Designing a nanobody against a Siphonobacter TonB-dependent receptor

The target was a TonB-dependent receptor from an unclassified Siphonobacter, and the sequence used may be just one domain of it.

Target sequence: MTIEGQLVTRQNQPISDATILIQSGPGAFAEVAALTDANGKFSLSGLNQPGDYQVLVTTTVQQKSFTVHVPATSQTFVL

Starting nanobody: QVQLVESGGGLVQVGGSLRLSCVVSGSVEGVLLIGWYRQAPGKRREMVADIFAAGPTDYAGSVKGRFTISRDNAKKTSYLQMNNVKPEDTGVYYCRLIALRLYWGQGTQVTVSS

In silico complex, binder last:
């Protein structure tokens, strides 16, 4: 299972080179992070169970957590 | 292999000061932030302070004006200066690093006595 989406500013500008990782959730999950690409896109894989995940987004200037209900449609995270 | 090793914990009197250190050993790329969490007996682990790679800092409201986070990149070390400590600052203090992974240290105990 995966969490996919895009990271943007409030002005809908993509945020690249941010780290997306699972902070908490059901079952076992991968310990590696996804990076956002030049368009702010990310794909976080290695989820083995449906349920509520806390997804932690970190940039060089800020950090924010989001709740995702897996299985989910593509996410838009706004910082 | 990346390891975070905290030190500097111990017993401190109310109103006193203590400095915690976190040394990052091993090779880590893409560090975005390093910070400090704490866990008091019977409570959840809570954020204390973060210092981001670009320089901004962030603090829990309960420690603003009393605690200062800093870093020395040459020594791969983060510091938490704790001033004017209160009984509610008692707990285990953990170093946390965000890069391509989340890393935690083992923790160092701080006990504030009256």
């Amino acid at each position: 299972m995966t969490i996919e989406g895009q990271l943007v500013t409030r002005q809908n500008q993509p945020i690249s080179d941010a780290t997306i990782l699972i902070q908490s959730g059901p079952g076992a999950f991968a310990e590696v992070a996804a990076l956002t690409d030049a368009n702010g896109k990310f794909s976080l894989s290695g989820l083995n169970q449906p349920g509520d995940y806390q997804v932690l987004v970190t940039t060089t200037v800020q950090q924010k957590s989001f709740t995702v209900h897996v299985p989910a449609t593509s996410q838009t995270f706004v910082l | 292999q990346v390891q975070l090793v905290e030190s500097g914990g111990g017993l401190v009197q109310v109103g006193g000061s203590l400095r915690l250190s976190c040394v990052v050993s091993g090779s880590v790329e893409g560090v975005l932030l390093i910070g400090w969490y704490r866990q008091a007996p019977g409570k959840r682990r809570e954020m204390v302070a973060d210092i981001f790679a670009a320089g901004p800092t962030d603090y829990a409201g309960s420690v603003k004006g009393r605690f200062t986070i800093s870093r020395d990149n040459a020594k791969k070390t983060s510091y938490l200066q704790m001033n004017n400590v209160k009984p509610e600052d008692t707990g285990v203090y953990y170093c946390r690093l965000i890069a391509l992974r989340l890393y935690w240290g083992q923790g160092t105990q701080v006990t504030v006595s009256s």

The site comprised strand residues Asp17, Thr19, Leu21, Leu35, Leu56, Thr58 and Gln63, with loops at Glu31 to Ala33 and Thr59 to Gln62. Numbering is sequential along each chain and follows no antibody scheme. All structures, and all verdicts on binding, came from computation rather than measurement. Each candidate was made from and compared with the best design so far, called the parent. Mutated residues always belong to the nanobody.

1. With tyrosine in place of Gly30 in CDR1, predicted binding was much stronger. Glycine had made no lasting contact, whereas the ring lay against the target's Asp17, Thr19 and Leu35 and the tyrosine hydrogen-bonded to the Asp17 backbone. Covering this surface apparently outweighed a lost bond between the nanobody's Ala99 and the target's Thr19. This candidate became the parent.

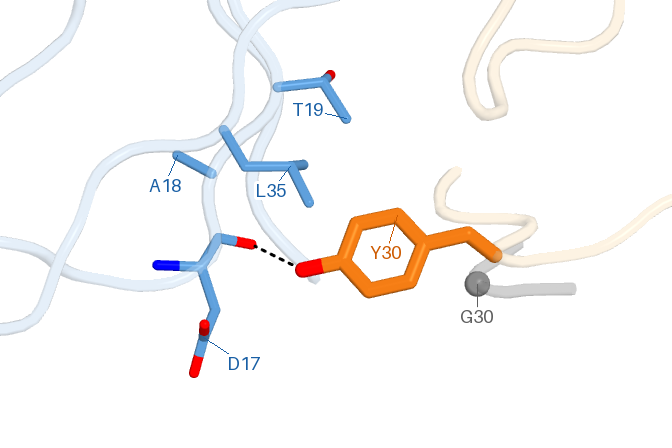
Tyrosine in place of Gly30, with the old residue gray, the new one orange and the target's Asp17, Thr19 and Leu35 blue. In every panel, a dashed line is a polar contact in that particular model; the text goes by what most predictions agree on, which may be fewer bonds.

2. Serine in place of Leu100 in CDR3 ranked lower. It still touched the target's Leu35, but the backbone hydrogen bond to Ala33 disappeared, as did the bond from the nanobody's Tyr30 to Asp17. A small polar residue probably partnered Leu35 less well.

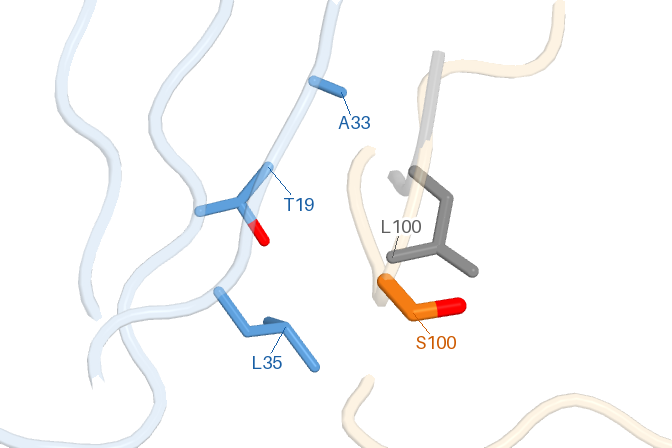
Serine in place of Leu100, near the target's Thr19, Ala33 and Leu35.

3. Valine in place of Phe52 in CDR2, with leucine in place of Arg101 in CDR3, was predicted to be severely damaging. No reliable complex emerged. Phe52 had covered the target's Thr60 through Gln63, while Arg101 had formed a salt bridge with Glu31 and touched Val32. Losing either the ring or the charge could have been responsible.

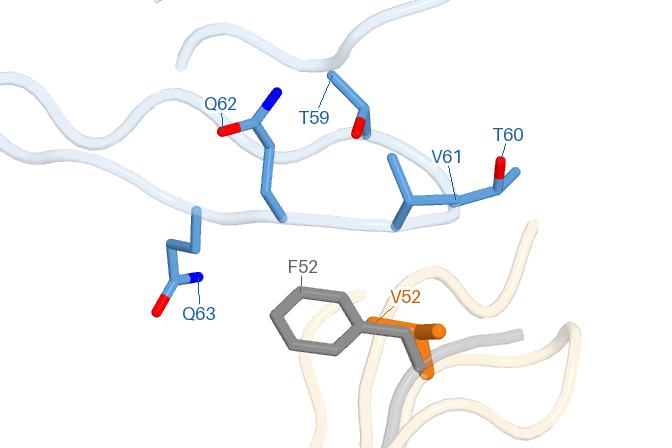
Valine in place of Phe52, laid onto the parent's pose beside target residues Thr59 to Gln63.

4. Glycine in place of Ala54 in CDR2 was predicted to be tolerated, with about the same rank. The backbone hydrogen bond to the target's Thr60 survived, although positions 53 and 54 stopped packing against that residue. The methyl group thus seemed dispensable, but the parent was kept.

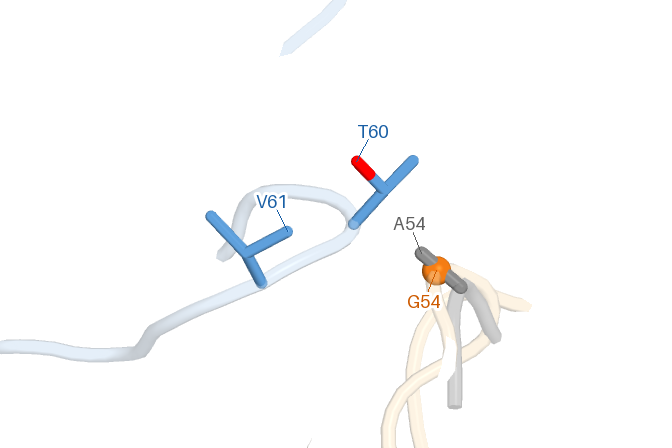
Glycine in place of Ala54, near the target's Thr60 and Val61.

5. Predicted affinity decreased sharply with isoleucine in place of Leu33 in CDR1 and leucine in place of Phe52. The candidate could not be placed reliably on the target. Leu33 had touched the target's Thr58 and Gln63, next to the loop covered by Phe52. Both replacements were hydrophobic, suggesting that shape also mattered here.

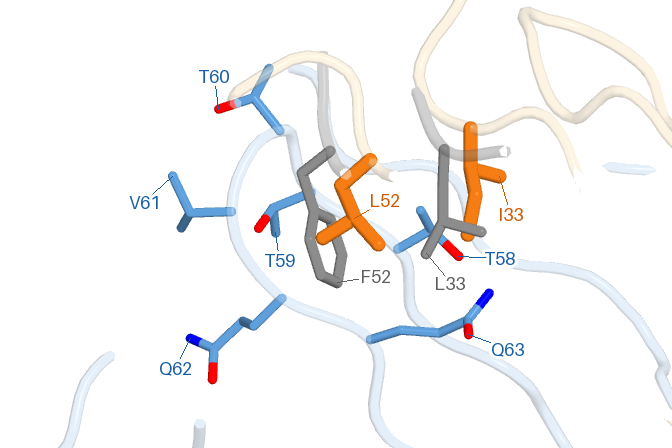
Leucine in place of Phe52 and isoleucine in place of Leu33, by target residues Thr58 to Gln63.

6. Phenylalanine in place of Leu33 gave weaker predicted binding. The ring touched the target's Gln63 but lost Thr58, and the nanobody's Arg96 lost its hydrogen bond to Gln63. It may have been too bulky for this spot.

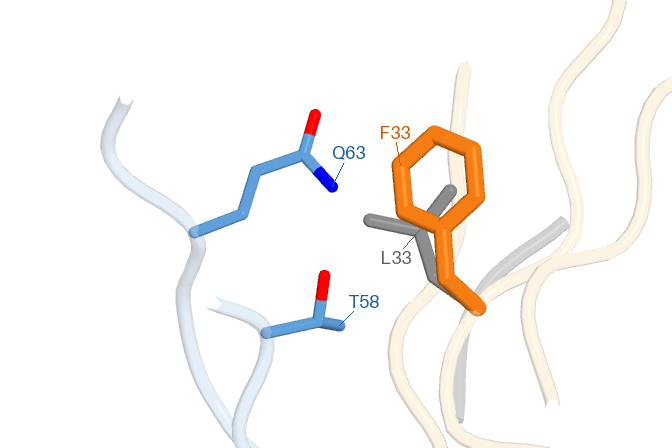
Phenylalanine in place of Leu33, near the target's Thr58 and Gln63.

7. A candidate with glycine in place of Ala54 and tyrosine in place of Leu100 ranked far lower. Tyr100 kept leucine's contacts with the target's Ala33 and Leu35, while packing on Thr60 diminished and the nanobody's Leu33 left Gln63. Since Gly54 alone had been neutral, tyrosine was the likelier cause, though its own contacts did not show why.

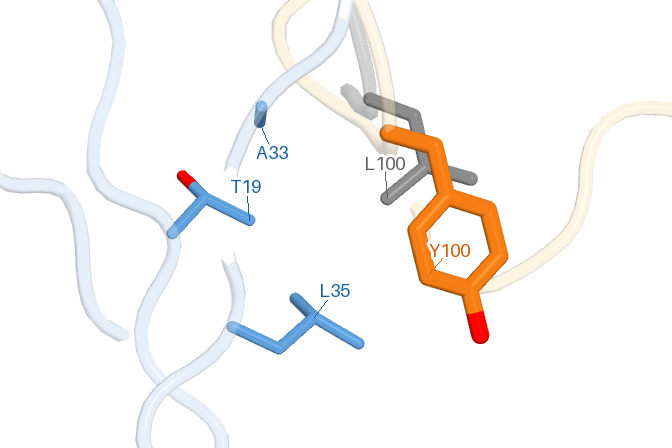
Tyrosine in place of Leu100, near the target's Thr19, Ala33 and Leu35.

8. Predicted binding was much weaker with valine in place of Ala54 and serine in place of Arg96 in CDR3. No trustworthy pose was found. Serine was probably too short to reproduce arginine's hydrogen bond to the target's Gln63, and branched valine may have crowded Thr60, but the effects could not be separated.

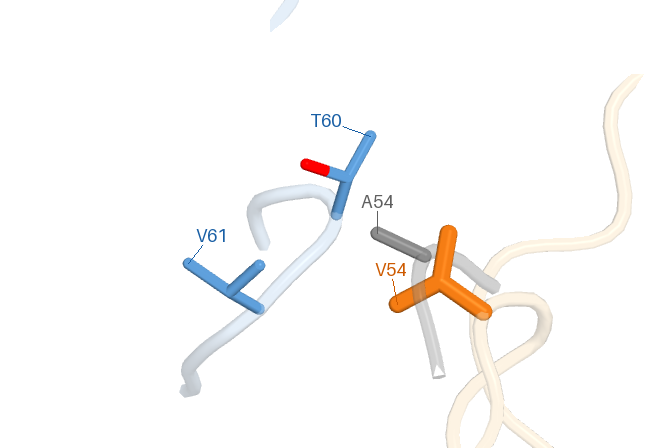
Valine in place of Ala54, near the target's Thr60 and Val61.

9. Arginine in place of Leu32 in CDR1, with aspartate in place of Gly55 in CDR2, was predicted to be advantageous. Arg32 retained leucine's packing on the target's Thr19, Thr58 and Thr59, gave up Thr60, and hydrogen-bonded to the Asp17 backbone. A long chain with a polar tip plausibly suited this threonine-rich surface. The nanobody's Asp50 also replaced Arg96 as hydrogen-bond partner to Gln63. Position 55 made no steady contact before or after, though an indirect contribution remained possible. Both mutations entered the new parent.

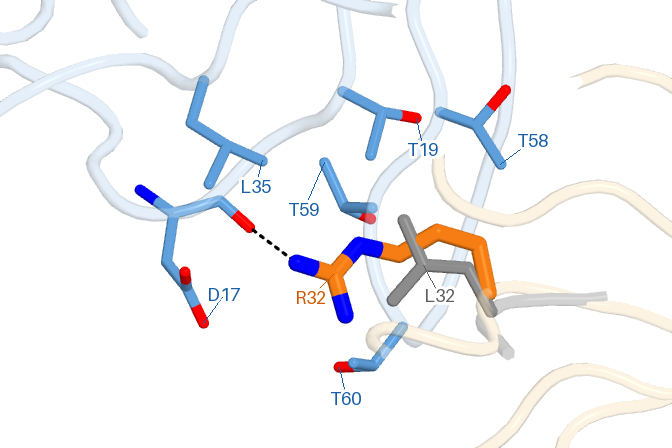
Arginine in place of Leu32, among the target's Asp17, Thr19 and Thr58 to Thr60.

10. Glutamine in place of Phe52 decreased predicted affinity greatly. It hydrogen-bonded to the backbone of the target's Thr59 and Gln62 and still touched Thr60 through Gln62, but no longer packed on Gln63. The nanobody's Leu33 also left Thr58. New hydrogen bonds apparently could not replace a broad aromatic face.

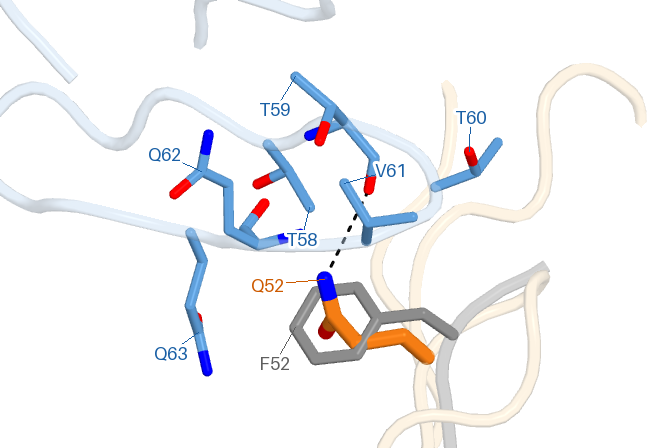
Glutamine in place of Phe52, beside target residues Thr58 to Gln63.

11. Glutamate in place of Asp50 in CDR2, together with proline in place of Phe52, ranked far lower and yielded no dependable pose. The longer acid may have disturbed the bond to the target's Gln63, while proline removed the ring and may have distorted the nanobody's backbone.

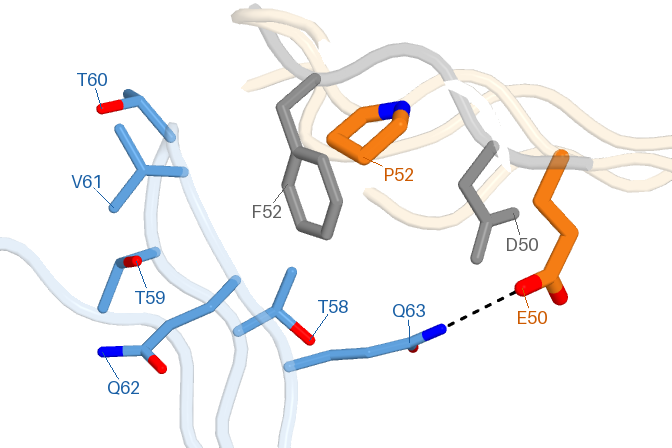
Proline in place of Phe52 and glutamate in place of Asp50, by target residues Thr58 to Gln63.

12. With histidine in place of Tyr30 and glycine in place of Arg101, predicted binding was weaker. Tyr30 by now touched only the target's Leu35; histidine kept that contact and added a hydrogen bond to Asp17. Glycine, however, gave up the Glu31 salt bridge and Val32 packing, and neighbouring Leu100 lost its backbone bond to the target's Ala33. These CDR3 losses were the more plausible cause, though neither mutation was tried alone.

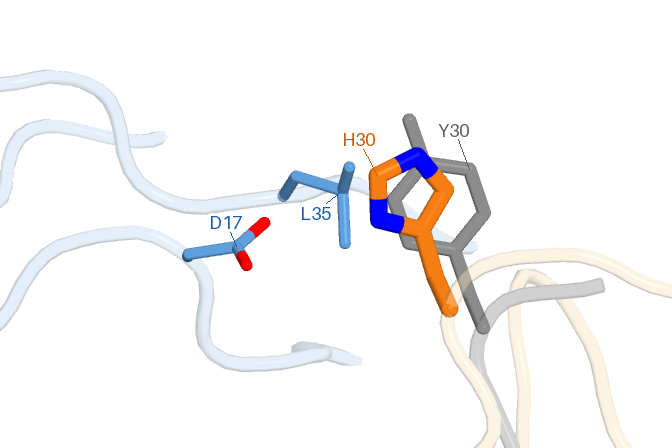
Histidine in place of Tyr30, near the target's Asp17 and Leu35.

13. Histidine in place of Ala54 was predicted to be damaging. It preserved alanine's backbone bond and packing with the target's Thr60 and added another hydrogen bond there, while the nanobody's Arg96 regained Gln63. The contacts did not explain the decline.

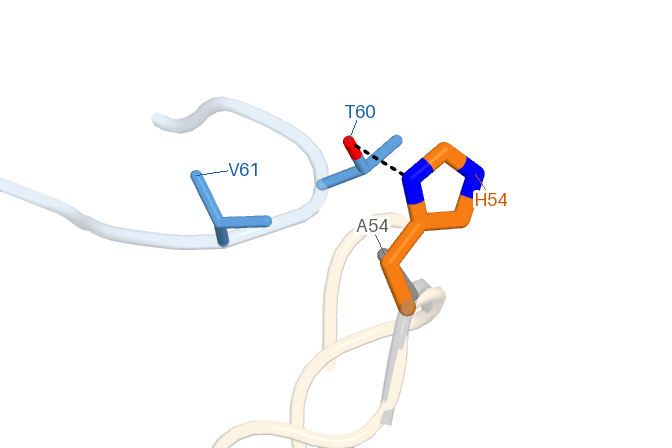
Histidine in place of Ala54, near the target's Thr60 and Val61.

14. Predicted affinity decreased steeply with leucine in place of both Arg32 and Ala54. Leu32 recovered contact with the target's Thr60 but could not bond to the Asp17 backbone. Leu54 extended its packing to Val61, and Gln63 switched partners from the nanobody's Asp50 to Arg96. The extra hydrophobic contact evidently did not compensate, though the blame could lie at either position.

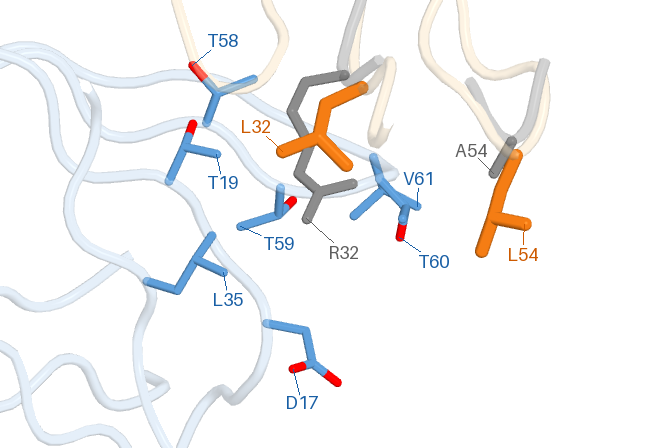
Leucine in place of Arg32 and Ala54, with the target's Asp17, Thr19 and Thr58 to Val61.

15. Valine in place of Leu33, with tyrosine in place of Phe52, ranked higher. Tyr52 kept the ring's packing across the target's Thr60 to Gln63 and added hydrogen bonds to both the backbone and side chain of Gln63, which also regained the nanobody's Arg96. Val33 only grazed Thr58 and Gln63, where leucine had packed. The new hydroxyl offered a likely explanation, but the smaller valine may have helped by making room. The pair was carried forward as the parent.

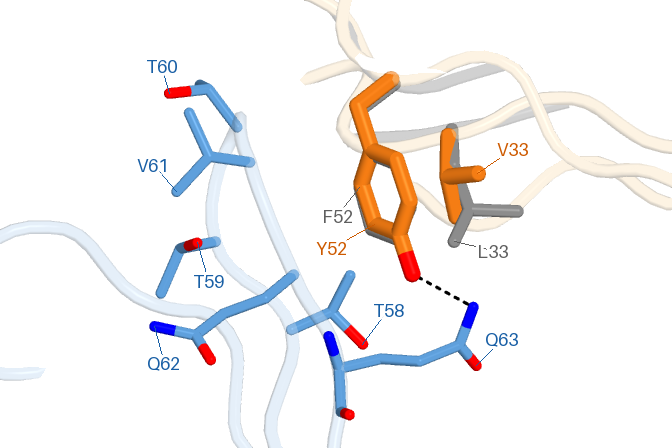
Tyrosine in place of Phe52 and valine in place of Leu33, by target residues Thr58 to Gln63.

16. Leucine in place of Asp50 and serine in place of Tyr52 made predicted binding far weaker, leaving no credible complex. Both original residues had hydrogen-bonded to the target's Gln63. Leucine's side chain could not do so, and serine offered a hydroxyl without tyrosine's reach or packing surface.

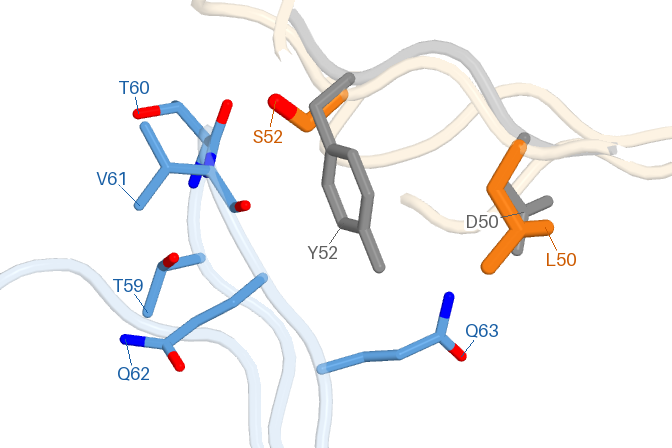
Serine in place of Tyr52 and leucine in place of Asp50, laid onto the parent's pose by target residues Thr59 to Gln63.

17. Histidine in place of Arg32, with arginine in place of Pro56 in CDR2, was predicted to be very damaging. His32 reproduced arginine's contacts, including the bond to the target's Asp17 backbone, but Arg56 scarcely reached Val61, against which proline had rested. Losing proline's packing and rigidity, or arginine's charge at position 32, may have contributed.

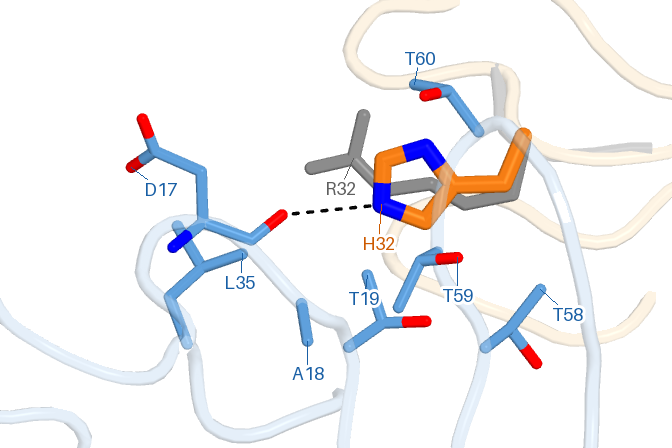
Histidine in place of Arg32, among the target's Asp17, Thr19 and Thr58 to Thr60.

18. Predicted affinity decreased with serine in place of Tyr30 and leucine in place of Val33. Leu33 packed more fully on the target's Thr58, but Ser30 lost Leu35 and found no steady partner. This agreed with the earlier value of a ring at position 30, although leucine may also have contributed.

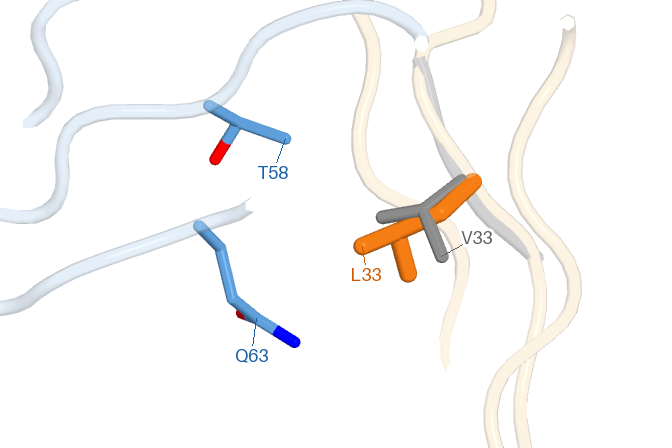
Leucine in place of Val33, near the target's Thr58 and Gln63.

19. Aspartate in place of Tyr52 ranked far lower, and no convincing pose remained. The short, charged side chain presumably could neither cover the target's Thr60 to Gln63 nor reproduce tyrosine's hydrogen bonds.

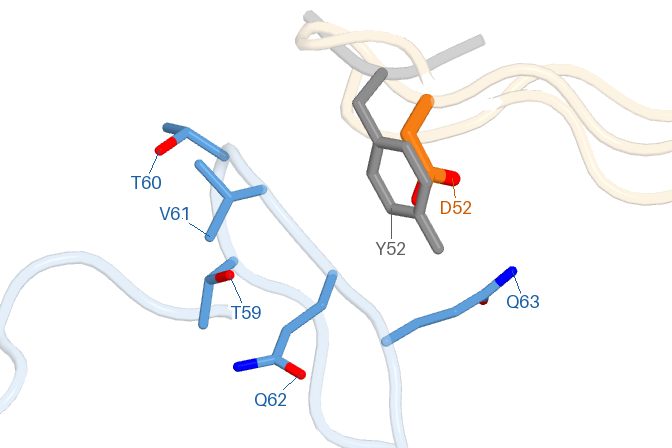
Aspartate in place of Tyr52, beside target residues Thr59 to Gln63.

The best design overall was candidate 15, carrying Tyr30, Arg32, Val33, Tyr52 and Asp55. It ranked far above the starting nanobody, and its interface was predicted with confidence.

Final nanobody: QVQLVESGGGLVQVGGSLRLSCVVSGSVEYVRVIGWYRQAPGKRREMVADIYAADPTDYAGSVKGRFTISRDNAKKTSYLQMNNVKPEDTGVYYCRLIALRLYWGQGTQVTVSS

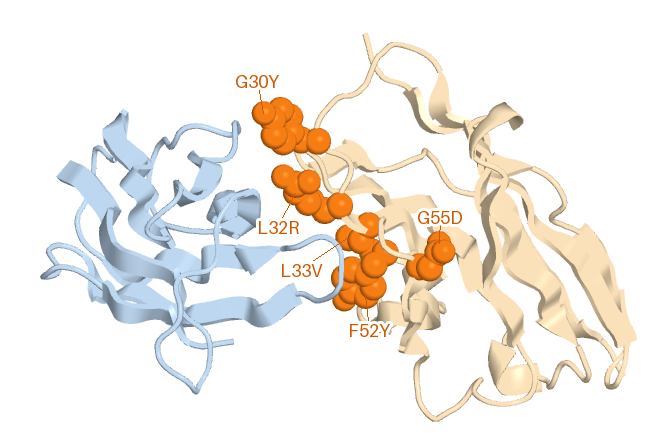
The final complex, with the target pale blue, the nanobody pale orange and side chains differing from the start as orange spheres.

The predictions favored, above all, an aromatic ring at nanobody position 52 across the target's Thr60 to Gln63, with tyrosine joining Asp50 and Arg96 in hydrogen bonds to Gln63. They also favored tyrosine at 30 against the target's Leu35, a small residue at 54 bonding to the Thr60 backbone, and leucine at 100 beside Ala33 and Leu35. Support for arginine at 32 reaching Asp17, valine at 33, proline at 56 against Val61 and arginine at 101 paired with Glu31 came only from combined mutations. The choices to avoid were a non-aromatic residue at 52, phenylalanine at 33, anything larger than alanine at 54, and serine or probably tyrosine at 100.